# Minibinder variants against a Bacillaceae TetR family regulator

The binder covers a largely helical surface of its target, a TetR family transcriptional regulator from Bacillaceae, where exposed aliphatic and aromatic side chains lie alongside several acidic ones. All structures and binding outcomes here are computed predictions, not measurements.

Target sequence: MSNHTKQRTTQFIMKALLDLLAEKPFSAITVNDICDKSMIHRSTFYRYYDDKYDLFNQVISIIGHTLYERALSRQTNRTLFEELIEYVDENRALFLNVTVNNENADLYNELIKMSSQILFENAQTMDDALSRKIHQSPYPKILCDFYSSGLIEVLKQWINKNYDYSKEKLVEILNELLS

Starting binder, 67 residues in three helices: SEETKKRLIRSLLRLGAERYKEARDSGNKRRASLYNALIFFFLFLALELYDEEEFPEALDEVEEIIS

This is the structural model for those sequences.
Amino acid sequence: MSNHTKQRTTQFIMKALLDLLAEKPFSAITVNDICDKSMIHRSTFYRYYDDKYDLFNQVISIIGHTLYERALSRQTNRTLFEELIEYVDENRALFLNVTVNNENADLYNELIKMSSQILFENAQTMDDALSRKIHQSPYPKILCDFYSSGLIEVLKQWINKNYDYSKEKLVEILNELLS
Amino acid sequence: SEETKKRLIRSLLRLGAERYKEARDSGNKRRASLYNALIFFFLFLALELYDEEEFPEALDEVEEIIS
Repeated sequence: MSNHTKQRTTQFIMKALLDLLAEKPFSAITVNDICDKSMIHRSTFYRYYDDKYDLFNQVISIIGHTLYERALSRQTNRTLFEELIEYVDENRALFLNVTVNNENADLYNELIKMSSQILFENAQTMDDALSRKIHQSPYPKILCDFYSSGLIEVLKQWINKNYDYSKEKLVEILNELLS
Repeated sequence: SEETKKRLIRSLLRLGAERYKEARDSGNKRRASLYNALIFFFLFLALELYDEEEFPEALDEVEEIIS
């Protein structure tokens, strides 16, 4: 009895989040928005989830797991790659509102930290101009932080259409600045 | 170079998956959601860059790390 009620209730809540993500970024979605959309009280929401991030992780996990299992089925002619492309194409607003349009400062800060770490690590094995600059620097970790912060901020501004350049022109400009 | 971009994205996917697992295992739902979003972003970039053999290999690696 409670297991069937739990399944029906959580399905409504998950659908509400998916519907909201089609409309606006995850950072702009509140628990109240989710509760209003699924027509539940906040106490019902917190019975099943700690916060909106808990719900988000479970929705993403279920979608990924379902697609992965479908792609591995011998009863289809589709690979995991084909399933993911089709899903992304059908749900483009959802993916943008989870990623690019998600204006979470923590997301950009972590992207900077990760990018700096990867630049530092990959410079040990790569032979491009940027890697050589990092090799030759007496302060390679600071240089990686400097480059990563600048690159991510420029990309953020460009995605938000604060620059009026094509992707190709932006890459050309960045290459010139980093040469 | 295109090979450099592919290696960077692969490295970012691996690191994102590792960070997601750490956050999930520690019970930090907000941090886990952050790395989920970053992994999806890197996968989106990989779809534009990787071919039909490279992308499944990258995705399989992510799944192995987070499992």

Each variant is made from the template, the best design so far, and compared with it. Edits always refer to the binder.

## L8V/R30Q/F40Y

Leu8 in helix 1 touches target Asn122. In helix 2, Arg30 meets target Tyr53 and Asp106, and Phe40 rests against target Ile60 and Phe95. As a result of these edits, much predicted affinity is lost. The variant cannot be placed reliably on the target, so contacts cannot explain the loss.

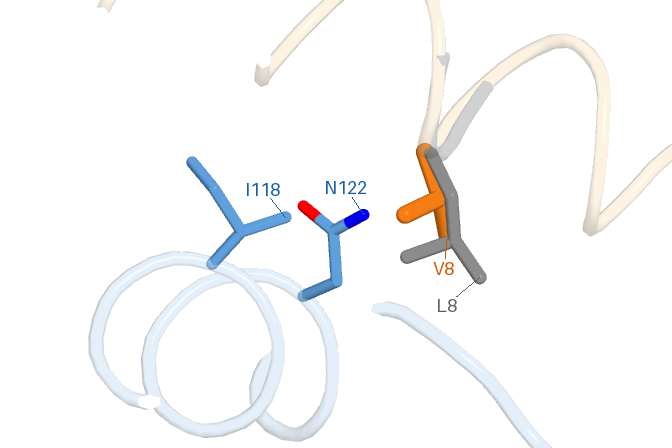
L8V overlaid on the template's pose near target Ile118 and Asn122, with the old side chain gray, the new one orange and target residues blue. Here and below, any dashes link polar atoms that lie close in one sampled model; the text counts only contacts that most of the models share.

## E3S/K5L

Neither Glu3, in the opening loop, nor Lys5, in helix 1, holds a lasting target contact. Swapped into the template, the pair greatly boosts predicted binding and is carried forward. Leu5 reaches target Leu151, while Ser3 stays free. A leucine plausibly suits this hydrophobic patch better than a charged lysine, though neither edit is tested alone.

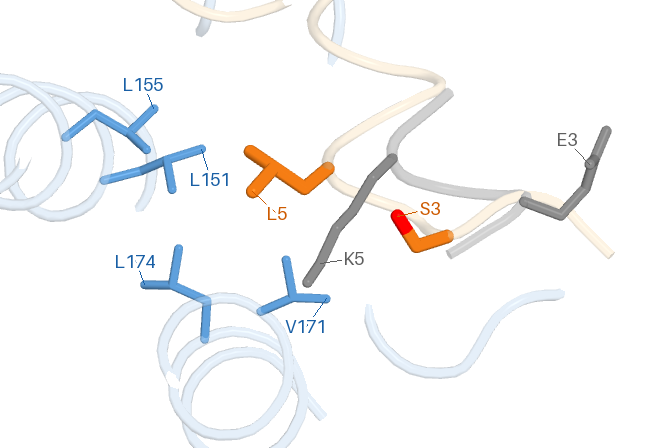
K5L and E3S with target Leu151, Leu155, Val171 and Leu174.

## S11Q/Y50F/P56E

Ser11 in helix 1 touches target Ile118, loop residue Tyr50 grazes target Phe81 and Lys167, and Pro56 in helix 3 has no consistent partner. If tested, this variant is expected to come out ahead, and it becomes the template. Gln11 keeps its contact and adds a hydrogen bond to target Asn122, while Phe50 and Glu56 only brush target Phe81. Glutamine's longer reach may contribute, but the gain belongs to the set.

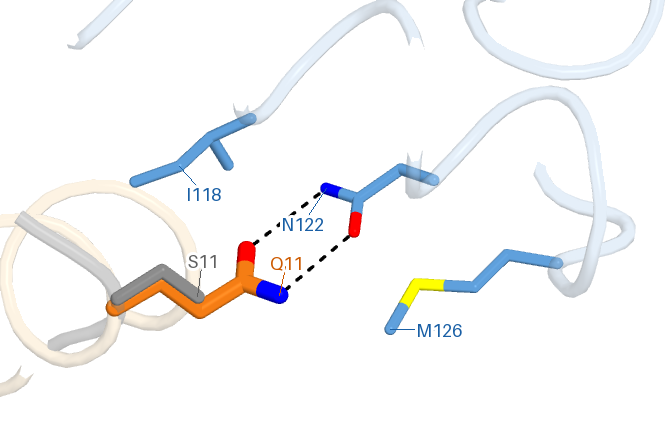
S11Q with target Ile118, Asn122 and Met126.

## L34R/E48S/E52V

In helix 2, Leu34 lies against target Asp106, Leu107 and Glu110, and Glu48 forms a salt bridge with target Arg92. Glu52 in helix 3 hydrogen-bonds to target Thr79. With these edits, modelled affinity falls sharply. Both polar links disappear and Arg34 makes only glancing contact, so several losses probably add up.

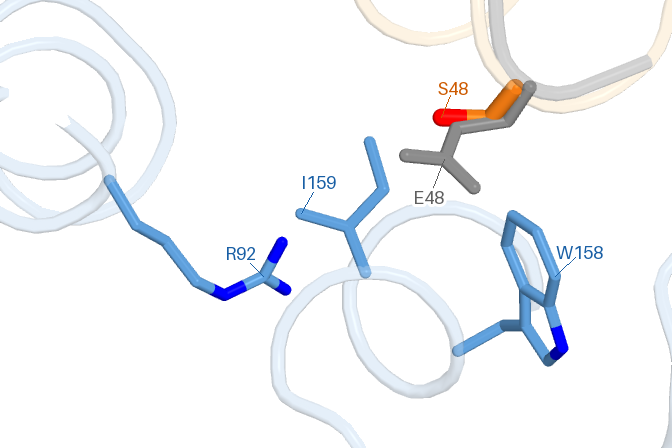
E48S with target Arg92, Trp158 and Ile159.

## L15N/R30W/F44Q

Leu15 in helix 1 touches target Met114 and Ile118, and Arg30 touches target Tyr53. Phe44 in helix 2 nestles among target Val88, Arg92, Phe95, Leu96 and Ile159. The combination impairs predicted binding. Of those partners, Asn15 keeps only Met114 and Gln44 only Ile159. Trp30 adds target Asp106, apparently too little to offset putting polar amides on hydrophobic surfaces.

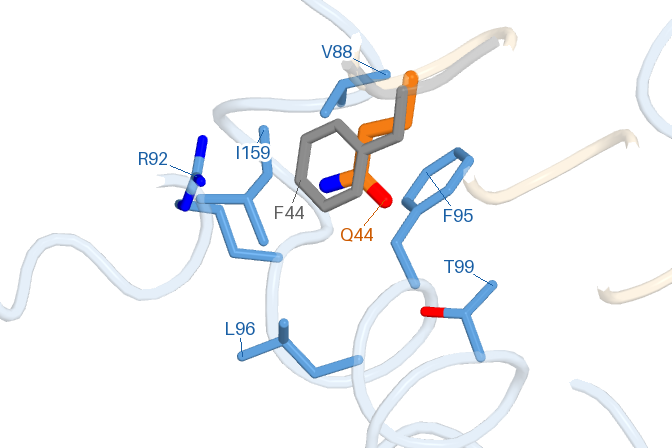
F44Q with target Val88, Arg92, Phe95, Leu96 and Ile159.

## R19K

Arg19 in helix 1 makes a salt bridge to target Glu110 and a hydrogen bond to target Gln117. The variant is expected to finish about level with the template, which stays. Lys19 trades both links for contact with target Met114, suggesting that they add little or that the new packing compensates.

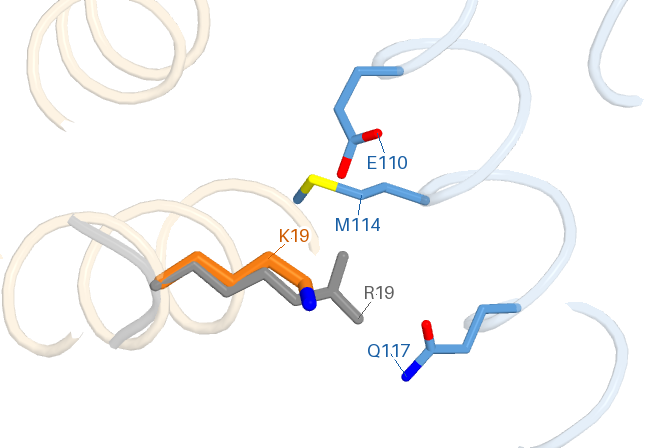
R19K with target Glu110, Met114 and Gln117.

## L34H

Leu34 spans target Asp106, Leu107 and Glu110. As a result of L34H, predicted affinity drops. His34 keeps all three partners and adds a hydrogen bond to the backbone of target Asp106. The contacts do not explain the drop, though partly burying a polar ring may be costly.

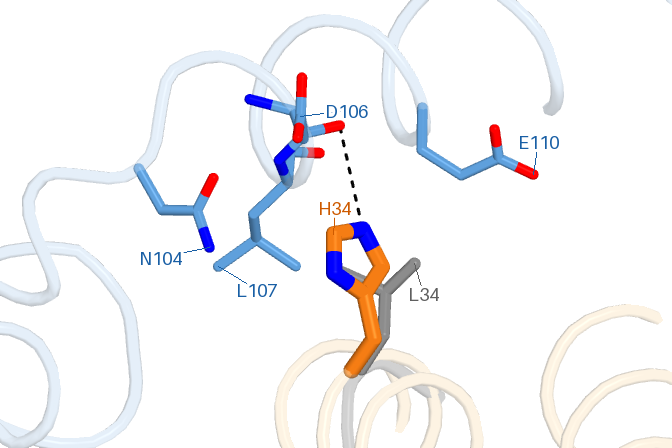
L34H with target Asp106, Leu107 and Glu110.

## A37G

Ala37 in helix 2 sets its methyl group against target Leu107. Placed in the template, glycine weakens modelled binding. Gly37 only skims target Thr99 and Leu107, so it probably leaves a gap, and it may also loosen the helix.

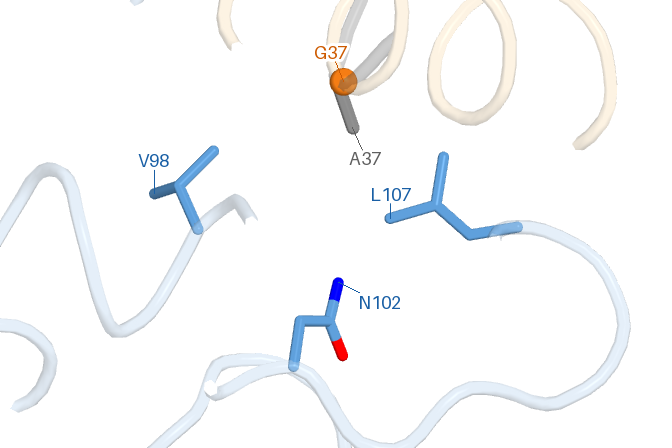
A37G with target Val98, Asn102 and Leu107.

## R19S/L38K

Arg19 links to target Glu110 and Gln117, while Leu38 in helix 2 touches target Glu110, Leu111 and Met114. This variant is predicted to fall far behind the template. Ser19 disengages, and Lys38 forms a salt bridge with target Glu110 but also lies against target Leu107, Leu111 and Met114. A charge in these nonpolar surroundings may compound the loss of the arginine.

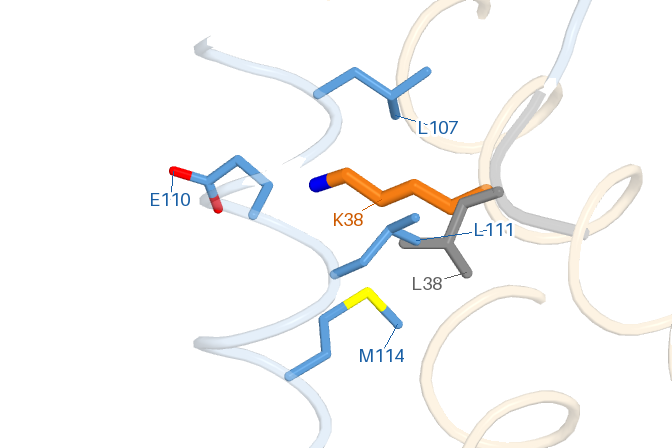
L38K with target Leu107, Glu110, Leu111 and Met114.

## Y35H/E52R

Tyr35 in helix 2 hydrogen-bonds to target Glu110 and touches target Met114, while Glu52 meets target Thr79 and Phe81. Predicted affinity is essentially neither gained nor lost, and the template stays. His35 keeps the hydrogen bond without the packing, and Arg52 keeps its packing without the bond to target Thr79. Both positions seem to allow some variation.

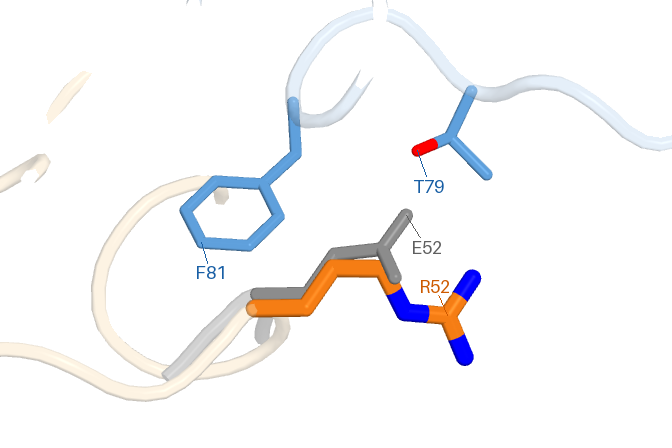
E52R with target Thr79 and Phe81.

## F40L/E48L/E52W

Phe40 contacts target Ile60 and Phe95, Glu48 pairs with target Arg92, and Glu52 bonds to target Thr79. Swapped in together, the edits impair computed binding. Leu40 adds target Ile63 and Val98, Leu48 retains only target Trp158, and Trp52 lies on target Ala71 and Phe81. The lost salt bridge and hydrogen bond may outweigh the added packing.

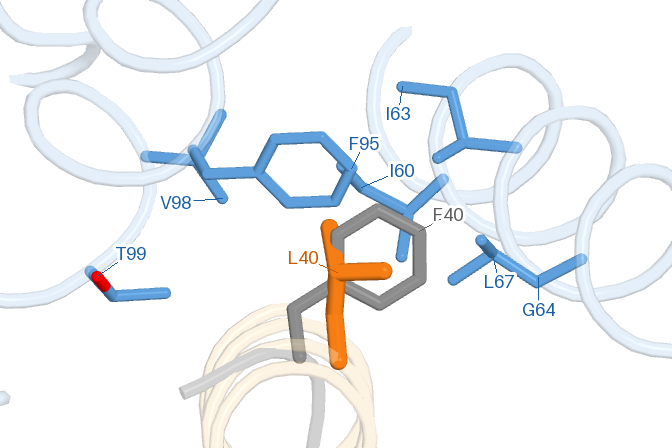
F40L with target Ile60, Ile63, Phe95 and Val98.

## S1I/L34R

Ser1, at the binder's tip, has a backbone hydrogen bond with target Asn175, and Leu34 covers target Asp106, Leu107 and Glu110. If tested, the pair is expected to trail the template. Ile1 touches target Val171, Asn175 and Leu178 without that bond, while Arg34 loses target Asp106 and forms no salt bridge. Taken with L34H, this suggests that position 34 prefers leucine despite its acidic neighbors.

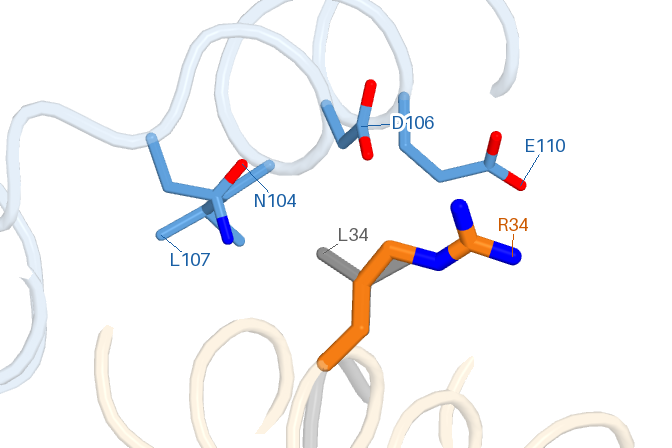
L34R with target Asp106, Leu107 and Glu110.

## E2Y/F41R/E52Y

Loop residue Glu2 touches target Val171, Phe41 in helix 2 sits against target Thr99, Val100 and Leu111, and Glu52 meets target Thr79 and Phe81. These edits cost a great deal of predicted affinity. Tyr2 and Arg41 keep the same partners, while Tyr52 hydrogen-bonds to the backbone of target Ala71 instead of Thr79. Placing Arg41's charge in a mostly nonpolar site is a plausible cause, though not an isolated one.

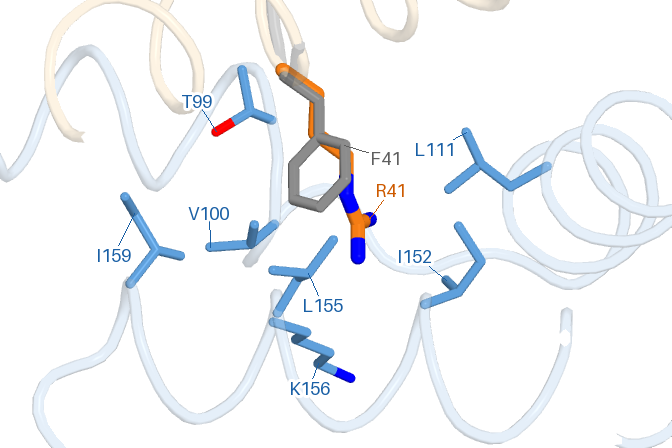
F41R with target Thr99, Val100, Leu111 and Ile159.

## L38V

Leu38 rests on target Glu110, Leu111 and Met114. Swapped into the template, valine boosts predicted binding and is carried forward. Val38 keeps the two hydrophobic partners and leaves the glutamate. Elsewhere, among other shifts, binder Ser3 bonds to target Asn175 and binder Phe41 reaches target Ile159. The smaller side chain may let the binder settle more comfortably.

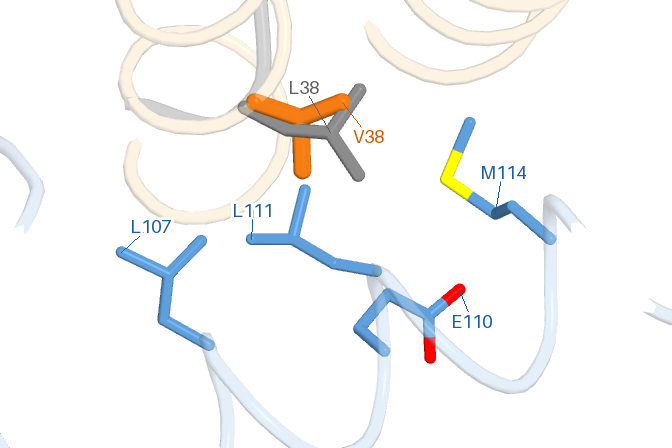
L38V with target Leu107, Glu110, Leu111 and Met114.

## L5I/L12Y/N36L

Leu5 now contacts target Val171, Leu174 and Leu178, and Leu12 in helix 1 touches target Met114, Ser115 and Ile118. Asn36 in helix 2 hydrogen-bonds to target Asn57. The variant is expected to come out behind the template. Ile5 and Tyr12 both reach target Leu151, and Tyr12 bonds to target Ser115 but leaves Met114. Leu36 adds target Ile60 but cannot keep the hydrogen bond. That loss, or crowding by the tyrosine, could be responsible.

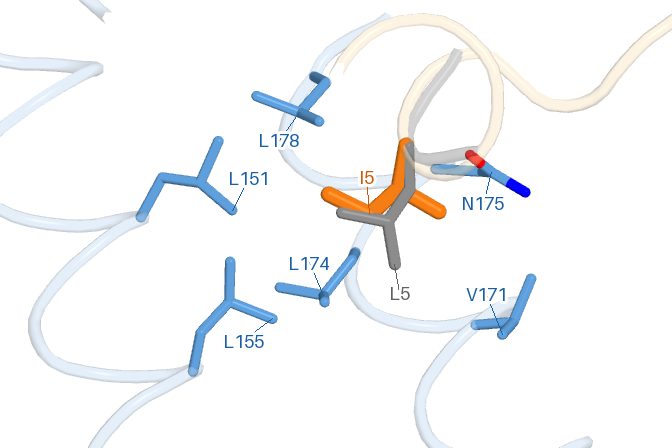
L5I with target Leu151, Val171, Leu174 and Leu178.

## F41Y/L45K/E52R

Phe41 touches target Thr99, Val100, Leu111 and Ile159. Leu45, a turn along helix 2, meets target Leu155 and Ile159, and Glu52 bonds to target Thr79. As a result of the edits, modelled affinity falls steeply. Tyr41 and Lys45 both lose target Ile159, and Arg52 loses the hydrogen bond. Since E52R is tolerated alongside Y35H, added polarity at positions 41 and 45 is the likelier cause.

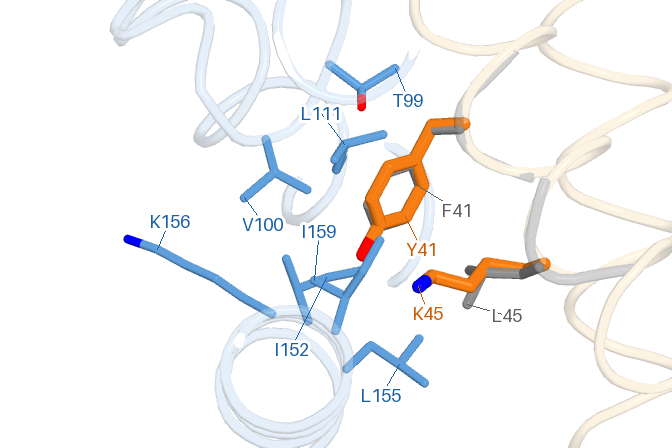
F41Y and L45K with target Thr99, Val100, Leu111, Leu155 and Ile159.

## E3S/K5L/S11Q/L38V/Y50F/P56E

The best design overall carries these six edits. It is predicted to bind far better than the start, with a confidently modelled interface.

Final sequence: SESTLKRLIRQLLRLGAERYKEARDSGNKRRASLYNAVIFFFLFLALELFDEEEFEEALDEVEEIIS

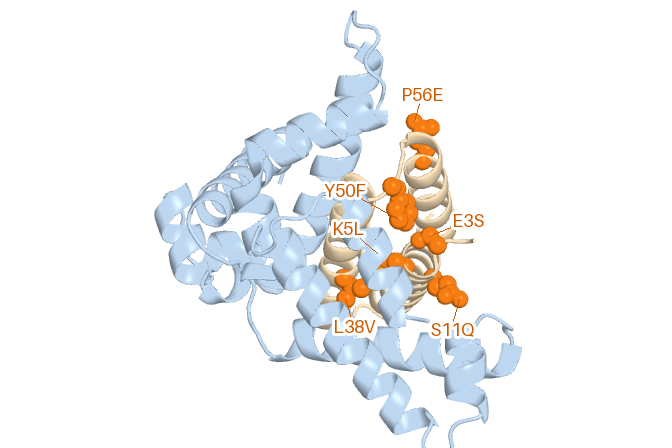
The final complex, with the target pale blue, the binder pale orange and side chains that differ from the start as orange spheres.

## What this target wants from a binder

The predictions favor a hydrophobic face on binder helix 2: Leu34 and Ala37 against target Leu107, a compact Val38 against target Leu111 and Met114, and nonpolar bulk at Phe40, Phe41, Phe44 and Leu45. On helix 1, they favor leucines at 5, 12 and 15, with Gln11 reaching target Asn122. Among these preferences, only those at 34, 37 and 38 rest on single edits.

Favored designs also keep binder Asn36 bonded to target Asn57 and binder Glu48 paired with target Arg92, while binder positions 19, 35 and 52 accept some polar substitutions. The predictions disfavor glycine at 37 and charged or polar side chains on the hydrophobic face, even where they offer a new hydrogen bond or salt bridge.